Interviewer: How does an antibody grip a surface made largely of loops, where hydrophobic side chains, acidic groups and polar backbone lie side by side? That is the problem posed by this site on KorC, a bacterial repressor protein.

The target sequence is: MIDVRPDCLLPADQGWQQPTPDEVRAVLKAADMTGGSASKFLGLSNTRVIRRWTGGDDQIPYSAWALLCAAAGLGNIWEHQNDDFSG

The starting antibody Fv is: VH: EVKLVESGGGLVKLGGSLKLSCAASGFTFSKYAMSWVRQTPEKRLELVAAIYPGNGAIYYPDTVKGLFTISRDNAKNTLYLQMSRLKSEDTALYYCTRPFSTVPALGGLAYWGQGTSVTVSS VL: DIVLTQSTSSLSASLGDRVTITCRASQDISKYLSWYQQRPDGTVKLLIYYASKLYSGVPSRFSGSGSGTDYSLTITNLEQEDIATYFCQQSYSFYAPTFGGGTKLEIK

Predicted structure:
């Protein structure tokens, strides 16, 4: 199971809650990512940024979080609540 | 159009095994969580297995943990439920279900198949 | 697991009535609650998600409300096709969703 609050899986402007460091680690594990593979996936130059998120020194930006959630199978959290997103 | 078609139900003896299938079409199967929901003769609904995309988490309630196995084949757009050591309380109509969104936390199982009946006899 | 209680298992009403079906959760589920209609032929339709959001194609005479532990489904101007059993379901624990016991609606 991925231990992430559902409020962390909302669109950025519709009540999204900042995940905890534990929730970031849970999503990385669910996506089968190391700090190295996550930095490559996100286009980051080094893994220090990832360690700062998982260590609690920095808050993860919504865009990085959303990409990790998609990779973890939690869906495209930026999409609207309707089942016909673009019509 | 989204379509879910279950198959593989039938009559089976106590302690027996049965494998259910759900053929899915009309959507990008690999992006959605999928689940099996059963309805007992008393008309109660119970989720018995869920599987998520990717390396996706698998969930079973305690009532079937270690007895049922959910799996998916994304190449065939097919969801499976392997049931083992079947008991009389496993008698039910088994539905294949999909949420309305790729974000399963939003809830809302918008698509249900017709169901496949499993009867466990002594 | 989060237990959902629909305290009324069966209710009778007349065409044109307003009916309200309740669902109580064993803990705060923060509006992560859906409502389903199951018709006598066994077909299941999603009516409401996130406590109050009407799913695409569902008539506006259906509405949902609630927060915390207490939720309800309201049907106004009751029609013959509304004969069904109504189930609530929580997705707050989205890896372990659970259903209420159902409320069977009959037309007098």
């Amino acid at each position: 199971m991925i231990d992430v609050r559902p409020d962390c899986l909302l669109p950025a402007d519709q009540g999204w809650q900042q995940p905890t460091p534990d929730e970031v680690r849970a999503v990385l594990k669910a996506a089968d990512m190391t700090g190295g593979s996550a930095s490559k996936f996100l286009g980051l130059s080094n893994t220090r940024v990832i360690r700062r998120w998982t260590g609690g020194d920095d808050q993860i930006p919504y865009s990085a979080w959303a990409l990790l959630c998609a990779a973890a199978g939690l869906g495209n959290i930026w999409e609207h609540q309707n089942d016909d997103f673009s019509g | 159009e989204v379509k879910l078609v279950e198959s593989g139900g039938g009559l089976v003896k106590l302690g027996g095994s049965l494998k259910l299938s759900c053929a899915a079409s009309g959507f990008t199967f690999s992006k959605y969580a999928m689940s099996w929901v059963r309805q007992t003769p008393e008309k109660r609904l119970e989720l018995v297995a869920a599987i998520y995309p990717g390396n996706g988490a698998i969930y079973y309630p305690d009532t079937v943990k270690g007895l049922f196995t959910i799996s998916r084949d994304n190449a065939k757009n097919t969801l499976y439920l392997q049931m083992s050591r079947l008991k009389s309380e496993d008698t039910a109509l088994y539905y294949c279900t999909r949420p309305f969104s790729t974000v399963p936390a939003l809830g809302g199982l918008a698509y249900w198949g017709q169901g496949t009946s499993v009867t466990v006899s002594s | 697991d989060i237990v959902l209680t629909q305290s009324t298992s069966s209710l009778s009403a007349s065409l044109g009535d307003r009916v309200t079906i309740t669902c109580r959760a064993s803990q705060d589920i923060s509006k992560y609650l859906s409502w389903y209609q199951q018709r006598p032929d066994g077909t299941v339709k999603l009516l409401i998600y996130y406590a109050s959001k009407l799913y695409s194609g569902v008539p506006s005479r259906f509405s949902g409300s609630g927060s915390g532990t207490d939720y309800s489904l309201t049907i106004t101007n009751l029609e013959q096709e509304d004969i069904a059993t109504y189930f609530c379901q929580q997705s707050y624990s989205f890896y372990a969703p659970t259903f209420g016991g159902g409320t069977k609606l009959e037309i007098k």

Designer: Burying hydrocarbon is generally favorable, while a polar group taken out of water needs a new partner, so a binder has to balance the two. All structures and binding outcomes here are computed, not measured, with designs judged by a model's score for the interface. Numbering is sequential along each chain, and binder residues are marked heavy or light.

Interviewer: The first candidate has N to R at heavy position 55, in CDR-H2. How does it fare?

Designer: Predicted binding is about the same. Heavy N55 only grazes target A30, A31 and D32, whereas arginine lies against D32 and forms a salt bridge. The cost of desolvating the charges may offset their attraction. The starting design remains the running best.

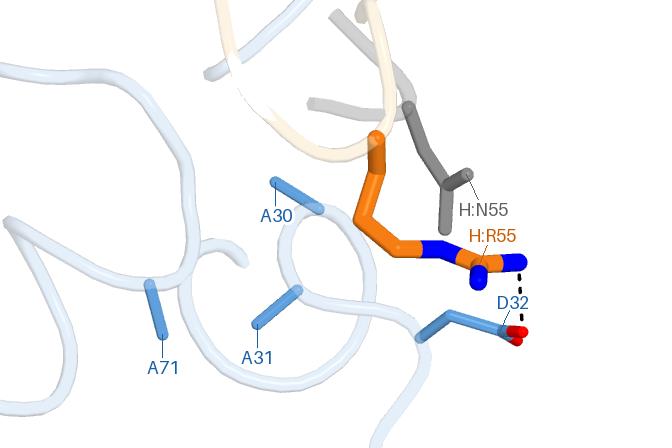
Heavy N to R at position 55 near target A30, A31 and D32, with the old side chain gray, the new one orange and target residues blue. Here and below, any dashes link polar atoms that lie close in one sampled model; the text counts only contacts that most of the models share.

Interviewer: What about F to Y at heavy position 100, in CDR-H3?

Designer: The two designs are roughly level by the score. Phenylalanine rests on target Q81, and tyrosine extends that contact to N82 and D83. Light Y32 also gains a hydrogen bond to the backbone of target P6. The added contacts bring no clear benefit, so the mutation is dropped.

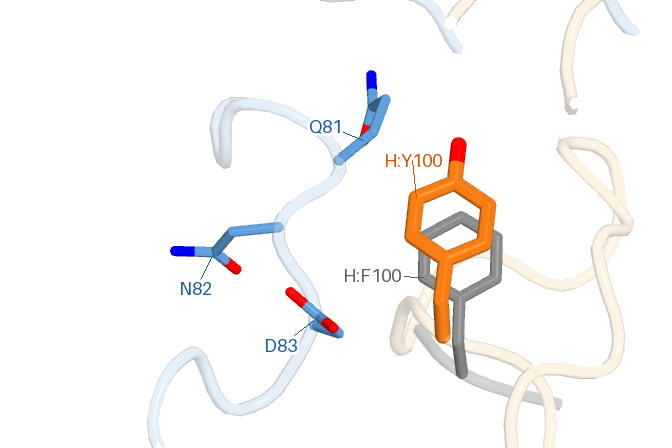
Heavy F to Y at position 100, beside target Q81, N82 and D83.

Interviewer: And Y to A at light position 95, in CDR-L3?

Designer: It is about as likely to bind, by the model. Tyrosine contacts target M1, I2 and L74, while alanine keeps only M1. Heavy Y52 now settles against target L74, which may compensate. The running best keeps its tyrosine.

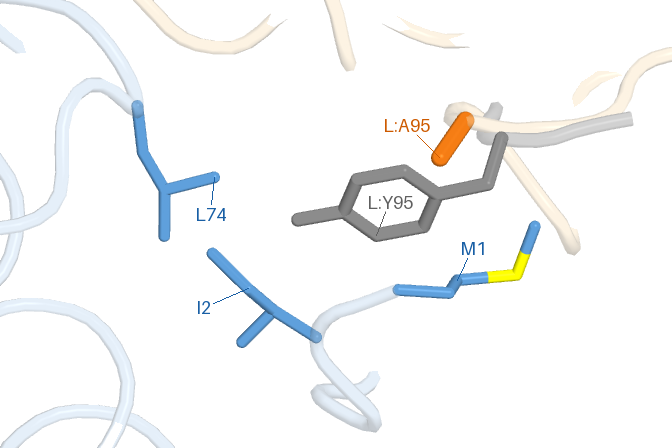
Light Y to A at position 95, with target M1, I2 and L74.

Interviewer: Next door, what does A to S at light position 96 do?

Designer: It gives a poorer predicted binder. Alanine has no consistent contact with the target, and serine merely brushes target M1. Elsewhere, heavy F100 loses its packing against target Q81. The effect may be indirect, since the local contacts don't explain it. Alanine stays.

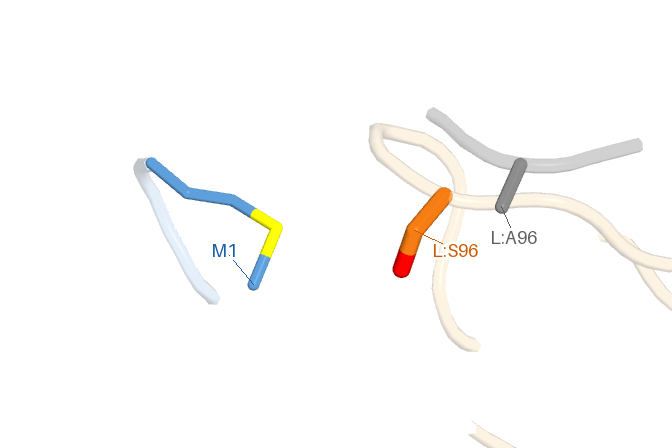
Light A to S at position 96, near target M1.

Interviewer: Now a pair: Y to F at heavy position 52, in CDR-H2, with F to I at light position 94, in CDR-L3.

Designer: Predicted binding is stronger, and both mutations enter the running best. Heavy Y52 hardly reaches target G73, but F52 sits against G73 and L74. Light I94 trades the old ring's contacts with target L9 and L74 for P6, and heavy F100 loosens from target Q81. Shedding a hydroxyl plausibly suits the nonpolar patch at target L74, though neither mutation can be credited alone.

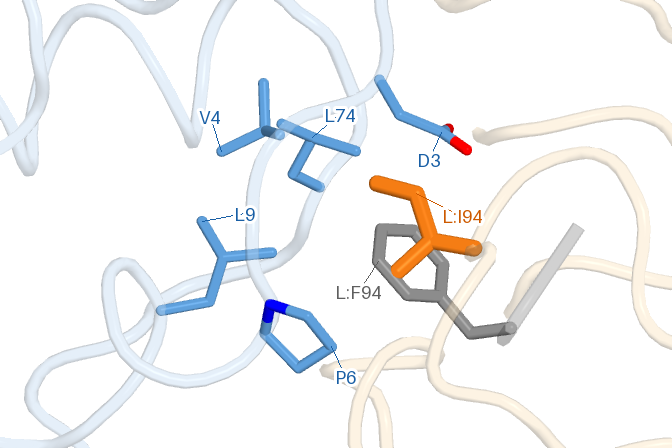
Light F to I at position 94, with target P6, L9 and L74.

Interviewer: Back in CDR-H3, how does L to R at heavy position 106 compare?

Designer: This candidate is more likely to bind, by the model, and becomes the running best. Leucine simply leans on target Q81. Arginine hydrogen-bonds to the backbone of target L9, I77 and E79. Its guanidinium can donate to several carbonyls at once, linking segments far apart in sequence, which probably outweighs the lost hydrogen bond between heavy S101 and target Q81.

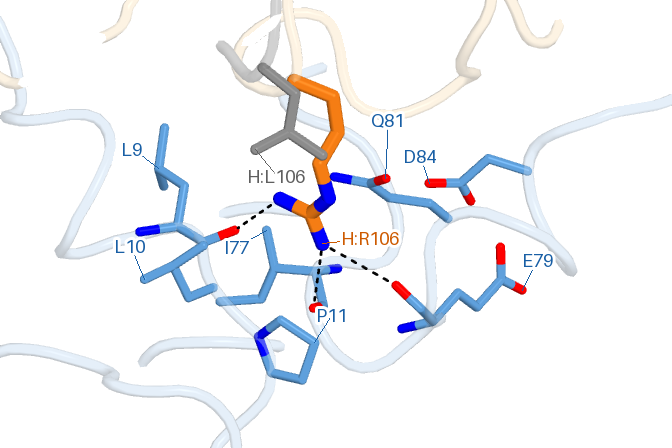
Heavy L to R at position 106, among target L9, I77, E79 and Q81.

Interviewer: In the same loop, what comes of V to I at heavy position 103?

Designer: It is superior by the score and is carried forward. Both side chains lie on target G75, N76 and I77, so no new partner explains the gain. The extra carbon may fill the same space more snugly.

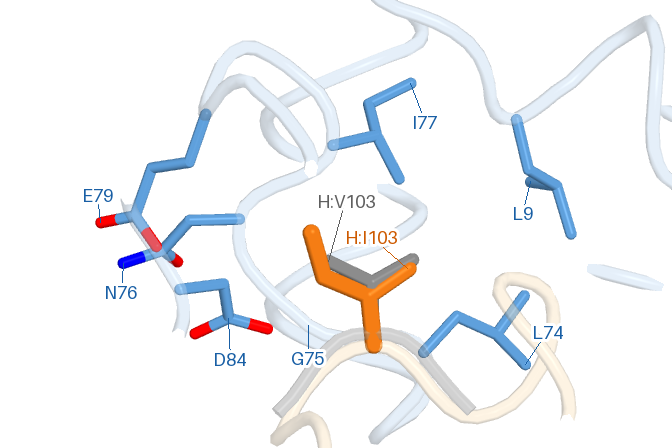
Heavy V to I at position 103, beside target G75, N76 and I77.

Interviewer: Suppose the mutation is F to R at heavy position 100.

Designer: Predicted binding hardly moves, and phenylalanine stays. By now the ring only skims target Q81, D84 and S86, while arginine makes a salt bridge with D84. Heavy R106 shifts its packing from target Q81 to F85, and light I94 loses target P6. The gains and losses may cancel.

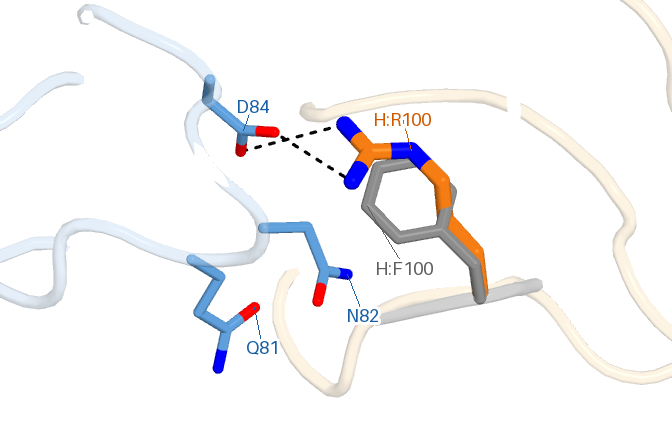
Heavy F to R at position 100, with target Q81, N82 and D84.

Interviewer: What about T to L at heavy position 102 together with I to S at heavy position 103?

Designer: That makes a far poorer predicted binder, so neither is kept. At heavy position 102, both residues touch the target only lightly. Serine gives up isoleucine's packing on target G75, N76 and I77, and heavy R106 loses its bonds to the backbone of target L9 and I77, although light I94 gains L9. Isoleucine may help seat the whole loop, but the paired mutations share the suspicion.

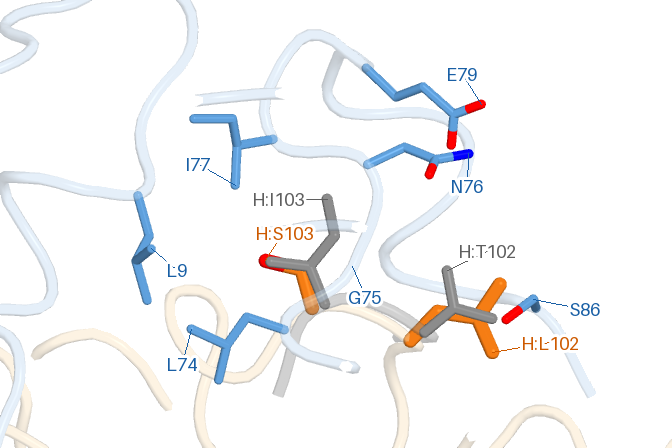
Heavy T to L at position 102 and I to S at position 103, near target L74, G75, N76 and I77.

Interviewer: Another candidate combines G to L at heavy position 56, in CDR-H2, with P to S at heavy position 104, in CDR-H3.

Designer: It is much less likely to bind, by the model, and is discarded. In the running best, heavy G56 sits just within reach of target A30 and A72, and heavy P104 rests on target L74. The variant cannot be placed reliably, so its contacts are unknown. Leucine might crowd its surroundings, or serine might sacrifice proline's rigidity and nonpolar surface.

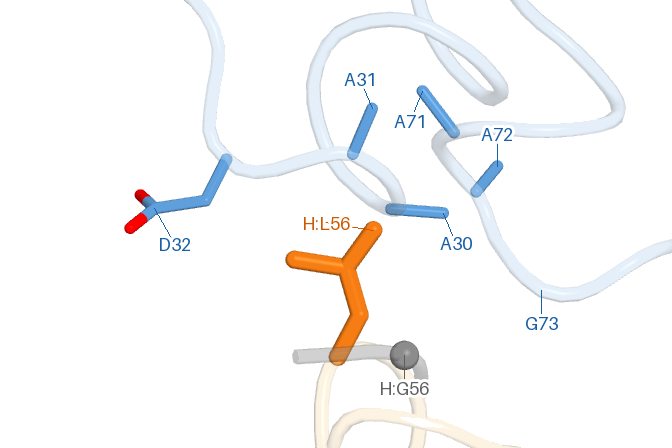
Heavy G to L at position 56, with the variant laid onto the earlier design's pose near target A30 and A72.

Interviewer: How about I to T at heavy position 58, in CDR-H2?

Designer: By the score it is essentially a tie. Neither residue keeps in contact with the target, which may explain the tolerance. Heavy N55 picks up a hydrogen bond to the backbone of target A31, but the running best is unchanged.

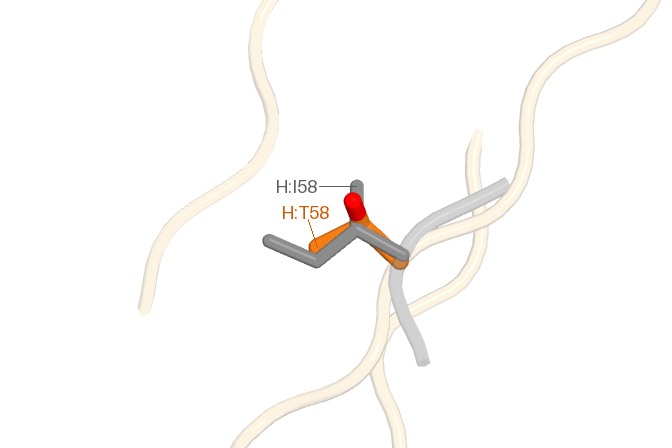
Heavy I to T at position 58, with no target residue close enough to draw.

Interviewer: And Y to F at light position 92, in CDR-L3?

Designer: The result is a comparable predicted binder. Either ring lies against target P6, suggesting that the hydroxyl adds little there. Tyrosine is retained.

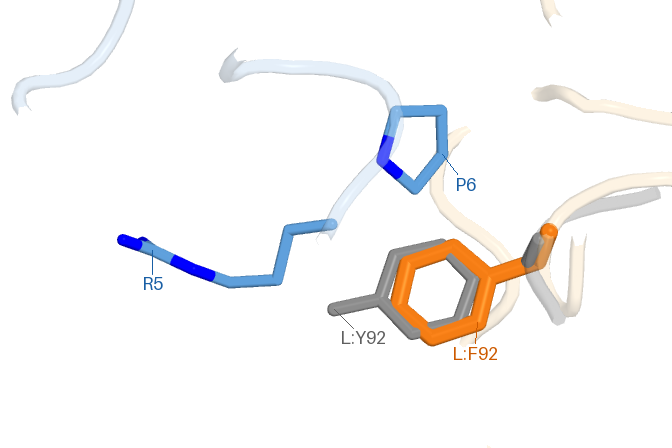
Light Y to F at position 92, beside target R5 and P6.

Interviewer: What happens with R to L at heavy position 106, restoring the starting residue?

Designer: Predicted binding is far weaker. Leucine still meets target Q81, but its side chain cannot hydrogen-bond to the backbone of target L9, I77 and E79. With the position now changed alone in both directions, those bonds are the likely source of arginine's advantage. Arginine stays.

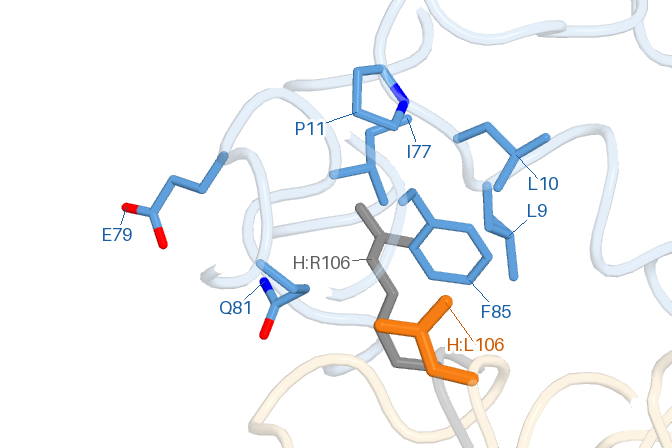
Heavy R to L at position 106, among target L9, I77, E79 and Q81.

Interviewer: Where does Y to H at light position 95 land?

Designer: It is inferior by the score and is left behind. Histidine keeps tyrosine's current contact with target D3 and adds a hydrogen bond to the backbone of target I2, which also gains packing from heavy F52, heavy A57 and light I94. However, light S93 loses its hydrogen bond to target D3, and light I94 leaves target P6. Since alanine is tolerated here in the starting design, this rearrangement may matter more than the loss of tyrosine itself.

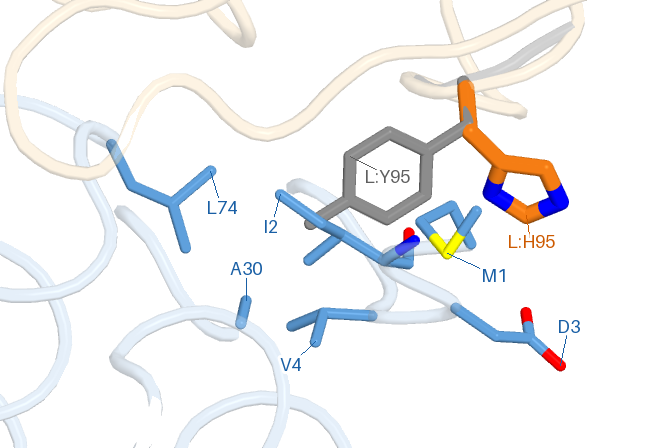
Light Y to H at position 95, near target I2 and D3.

Interviewer: Consider F to W at heavy position 52.

Designer: Binding is far less likely, by the model. Tryptophan reaches target L9 as well as L74, but the binder shifts. New contacts form, including heavy I103 with target P11 and heavy R106 with target Q14, while heavy P53 comes off target G73 and heavy I103 off G75 and N76. The larger ring seems to displace its neighbors, so phenylalanine is kept.

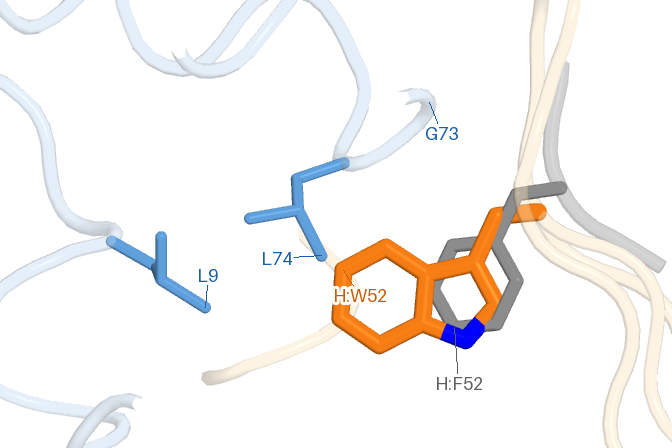
Heavy F to W at position 52, with the old binder laid onto the new pose beside target L9, G73 and L74.

Interviewer: What of F to L at heavy position 52, plus Y to S at light position 92?

Designer: Together they weaken predicted binding, and the running best stands. Heavy F52's packing on target L74 dwindles to glancing contact with A72, G73 and L74, and light S92 scarcely reaches target P6. Each mutation removes a ring from a nonpolar partner, so either or both could be responsible.

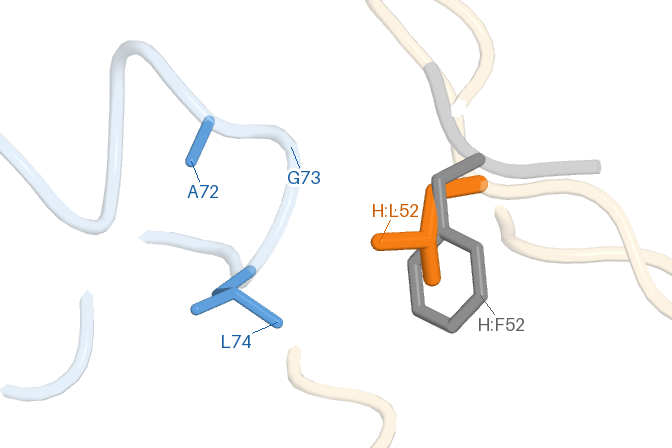
Heavy F to L at position 52, with target A72, G73 and L74.

Interviewer: Take Y to F at heavy position 59, in CDR-H2, with S to G at heavy position 101, in CDR-H3.

Designer: This is a poorer predicted binder and is not adopted. Neither ring at heavy position 59 holds a steady contact. Glycine loses serine's hydrogen bond to target D84, heavy R106 moves its packing from target Q81 to P11, and heavy A57 gains target A30. The missing bond or a floppier loop could be the cause, though the pairing leaves that open.

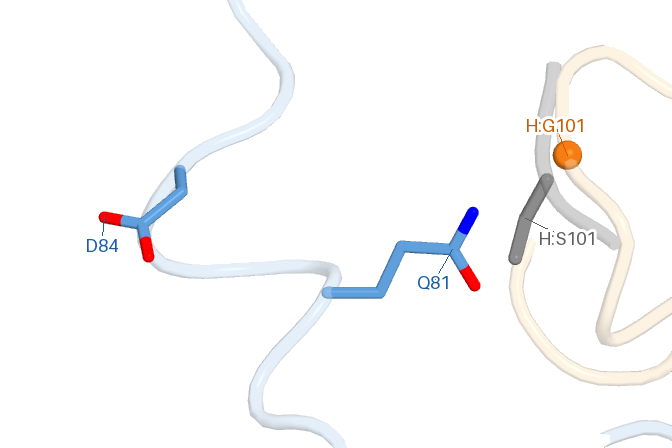
Heavy S to G at position 101, near target Q81 and D84.

Interviewer: And F to E at heavy position 52?

Designer: It is far inferior by the score. Glutamate abandons target L74 and only brushes A72 and G73. Heavy P53 loses target G73, and light S93 and Y95 lose target D3, with Y95 moving to I2. A carboxylate is probably costly beside this nonpolar patch, and phenylalanine stays.

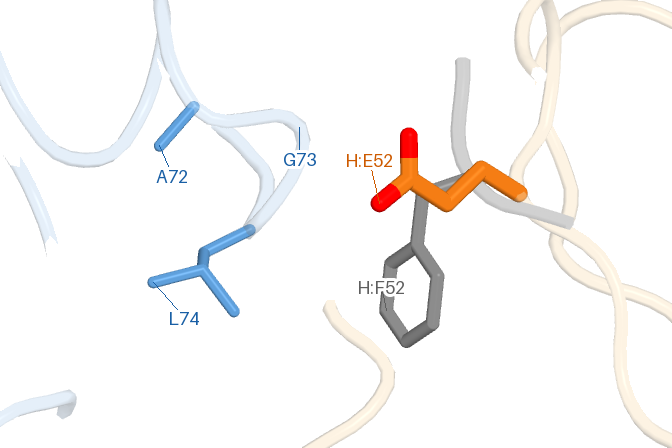
Heavy F to E at position 52, beside target A72, G73 and L74.

Interviewer: Which design is best overall?

Designer: The one with Y to F at heavy position 52, V to I at heavy position 103, L to R at heavy position 106 and F to I at light position 94. Its predicted binding is far stronger than the starting design's, and its interface is modelled with confidence.

Its sequence is: VH: EVKLVESGGGLVKLGGSLKLSCAASGFTFSKYAMSWVRQTPEKRLELVAAIFPGNGAIYYPDTVKGLFTISRDNAKNTLYLQMSRLKSEDTALYYCTRPFSTIPARGGLAYWGQGTSVTVSS VL: DIVLTQSTSSLSASLGDRVTITCRASQDISKYLSWYQQRPDGTVKLLIYYASKLYSGVPSRFSGSGSGTDYSLTITNLEQEDIATYFCQQSYSIYAPTFGGGTKLEIK

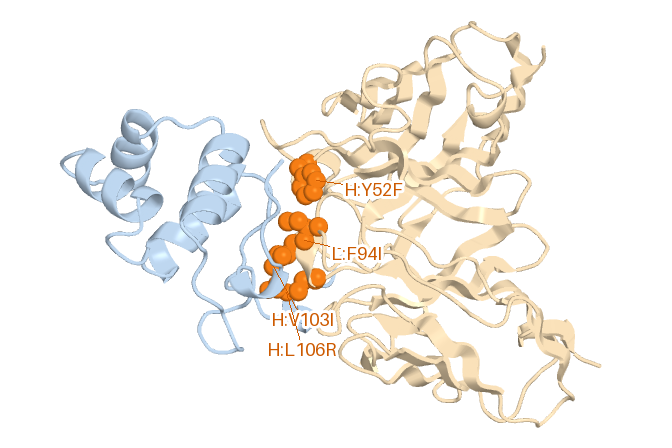
The whole final complex, with the target pale blue, the binder pale orange and side chains that differ from the start as orange spheres.

Interviewer: So what does this target want from a binder?

Designer: The predictions favor arginine at heavy position 106, donating hydrogen bonds to the backbone of target L9, I77 and E79. Around it they favor closely fitted nonpolar side chains: phenylalanine at heavy position 52 on target L74, and isoleucine at heavy position 103 over target G75 to I77. Heavy P53, P104 and A105 extend that surface, though their separate contributions are untested.

In the favored design, light Y32, light I94 and a ring at light position 92, either tyrosine or phenylalanine, gather around target P6. Hydrogen bonds join heavy S101 to target D84, light S93 to target D3 and light Y32 to target D7.

The predictions argue against extra bulk or negative charge at heavy position 52, leucine at heavy position 106, histidine at light position 95 and serine at light position 96. Paired mutations also counsel caution about disturbing heavy positions 101 to 104. Added salt bridges to target D32 or D84 bring no clear gain, so the modelled preference is for snug packing and well-placed hydrogen bonds to the target's backbone.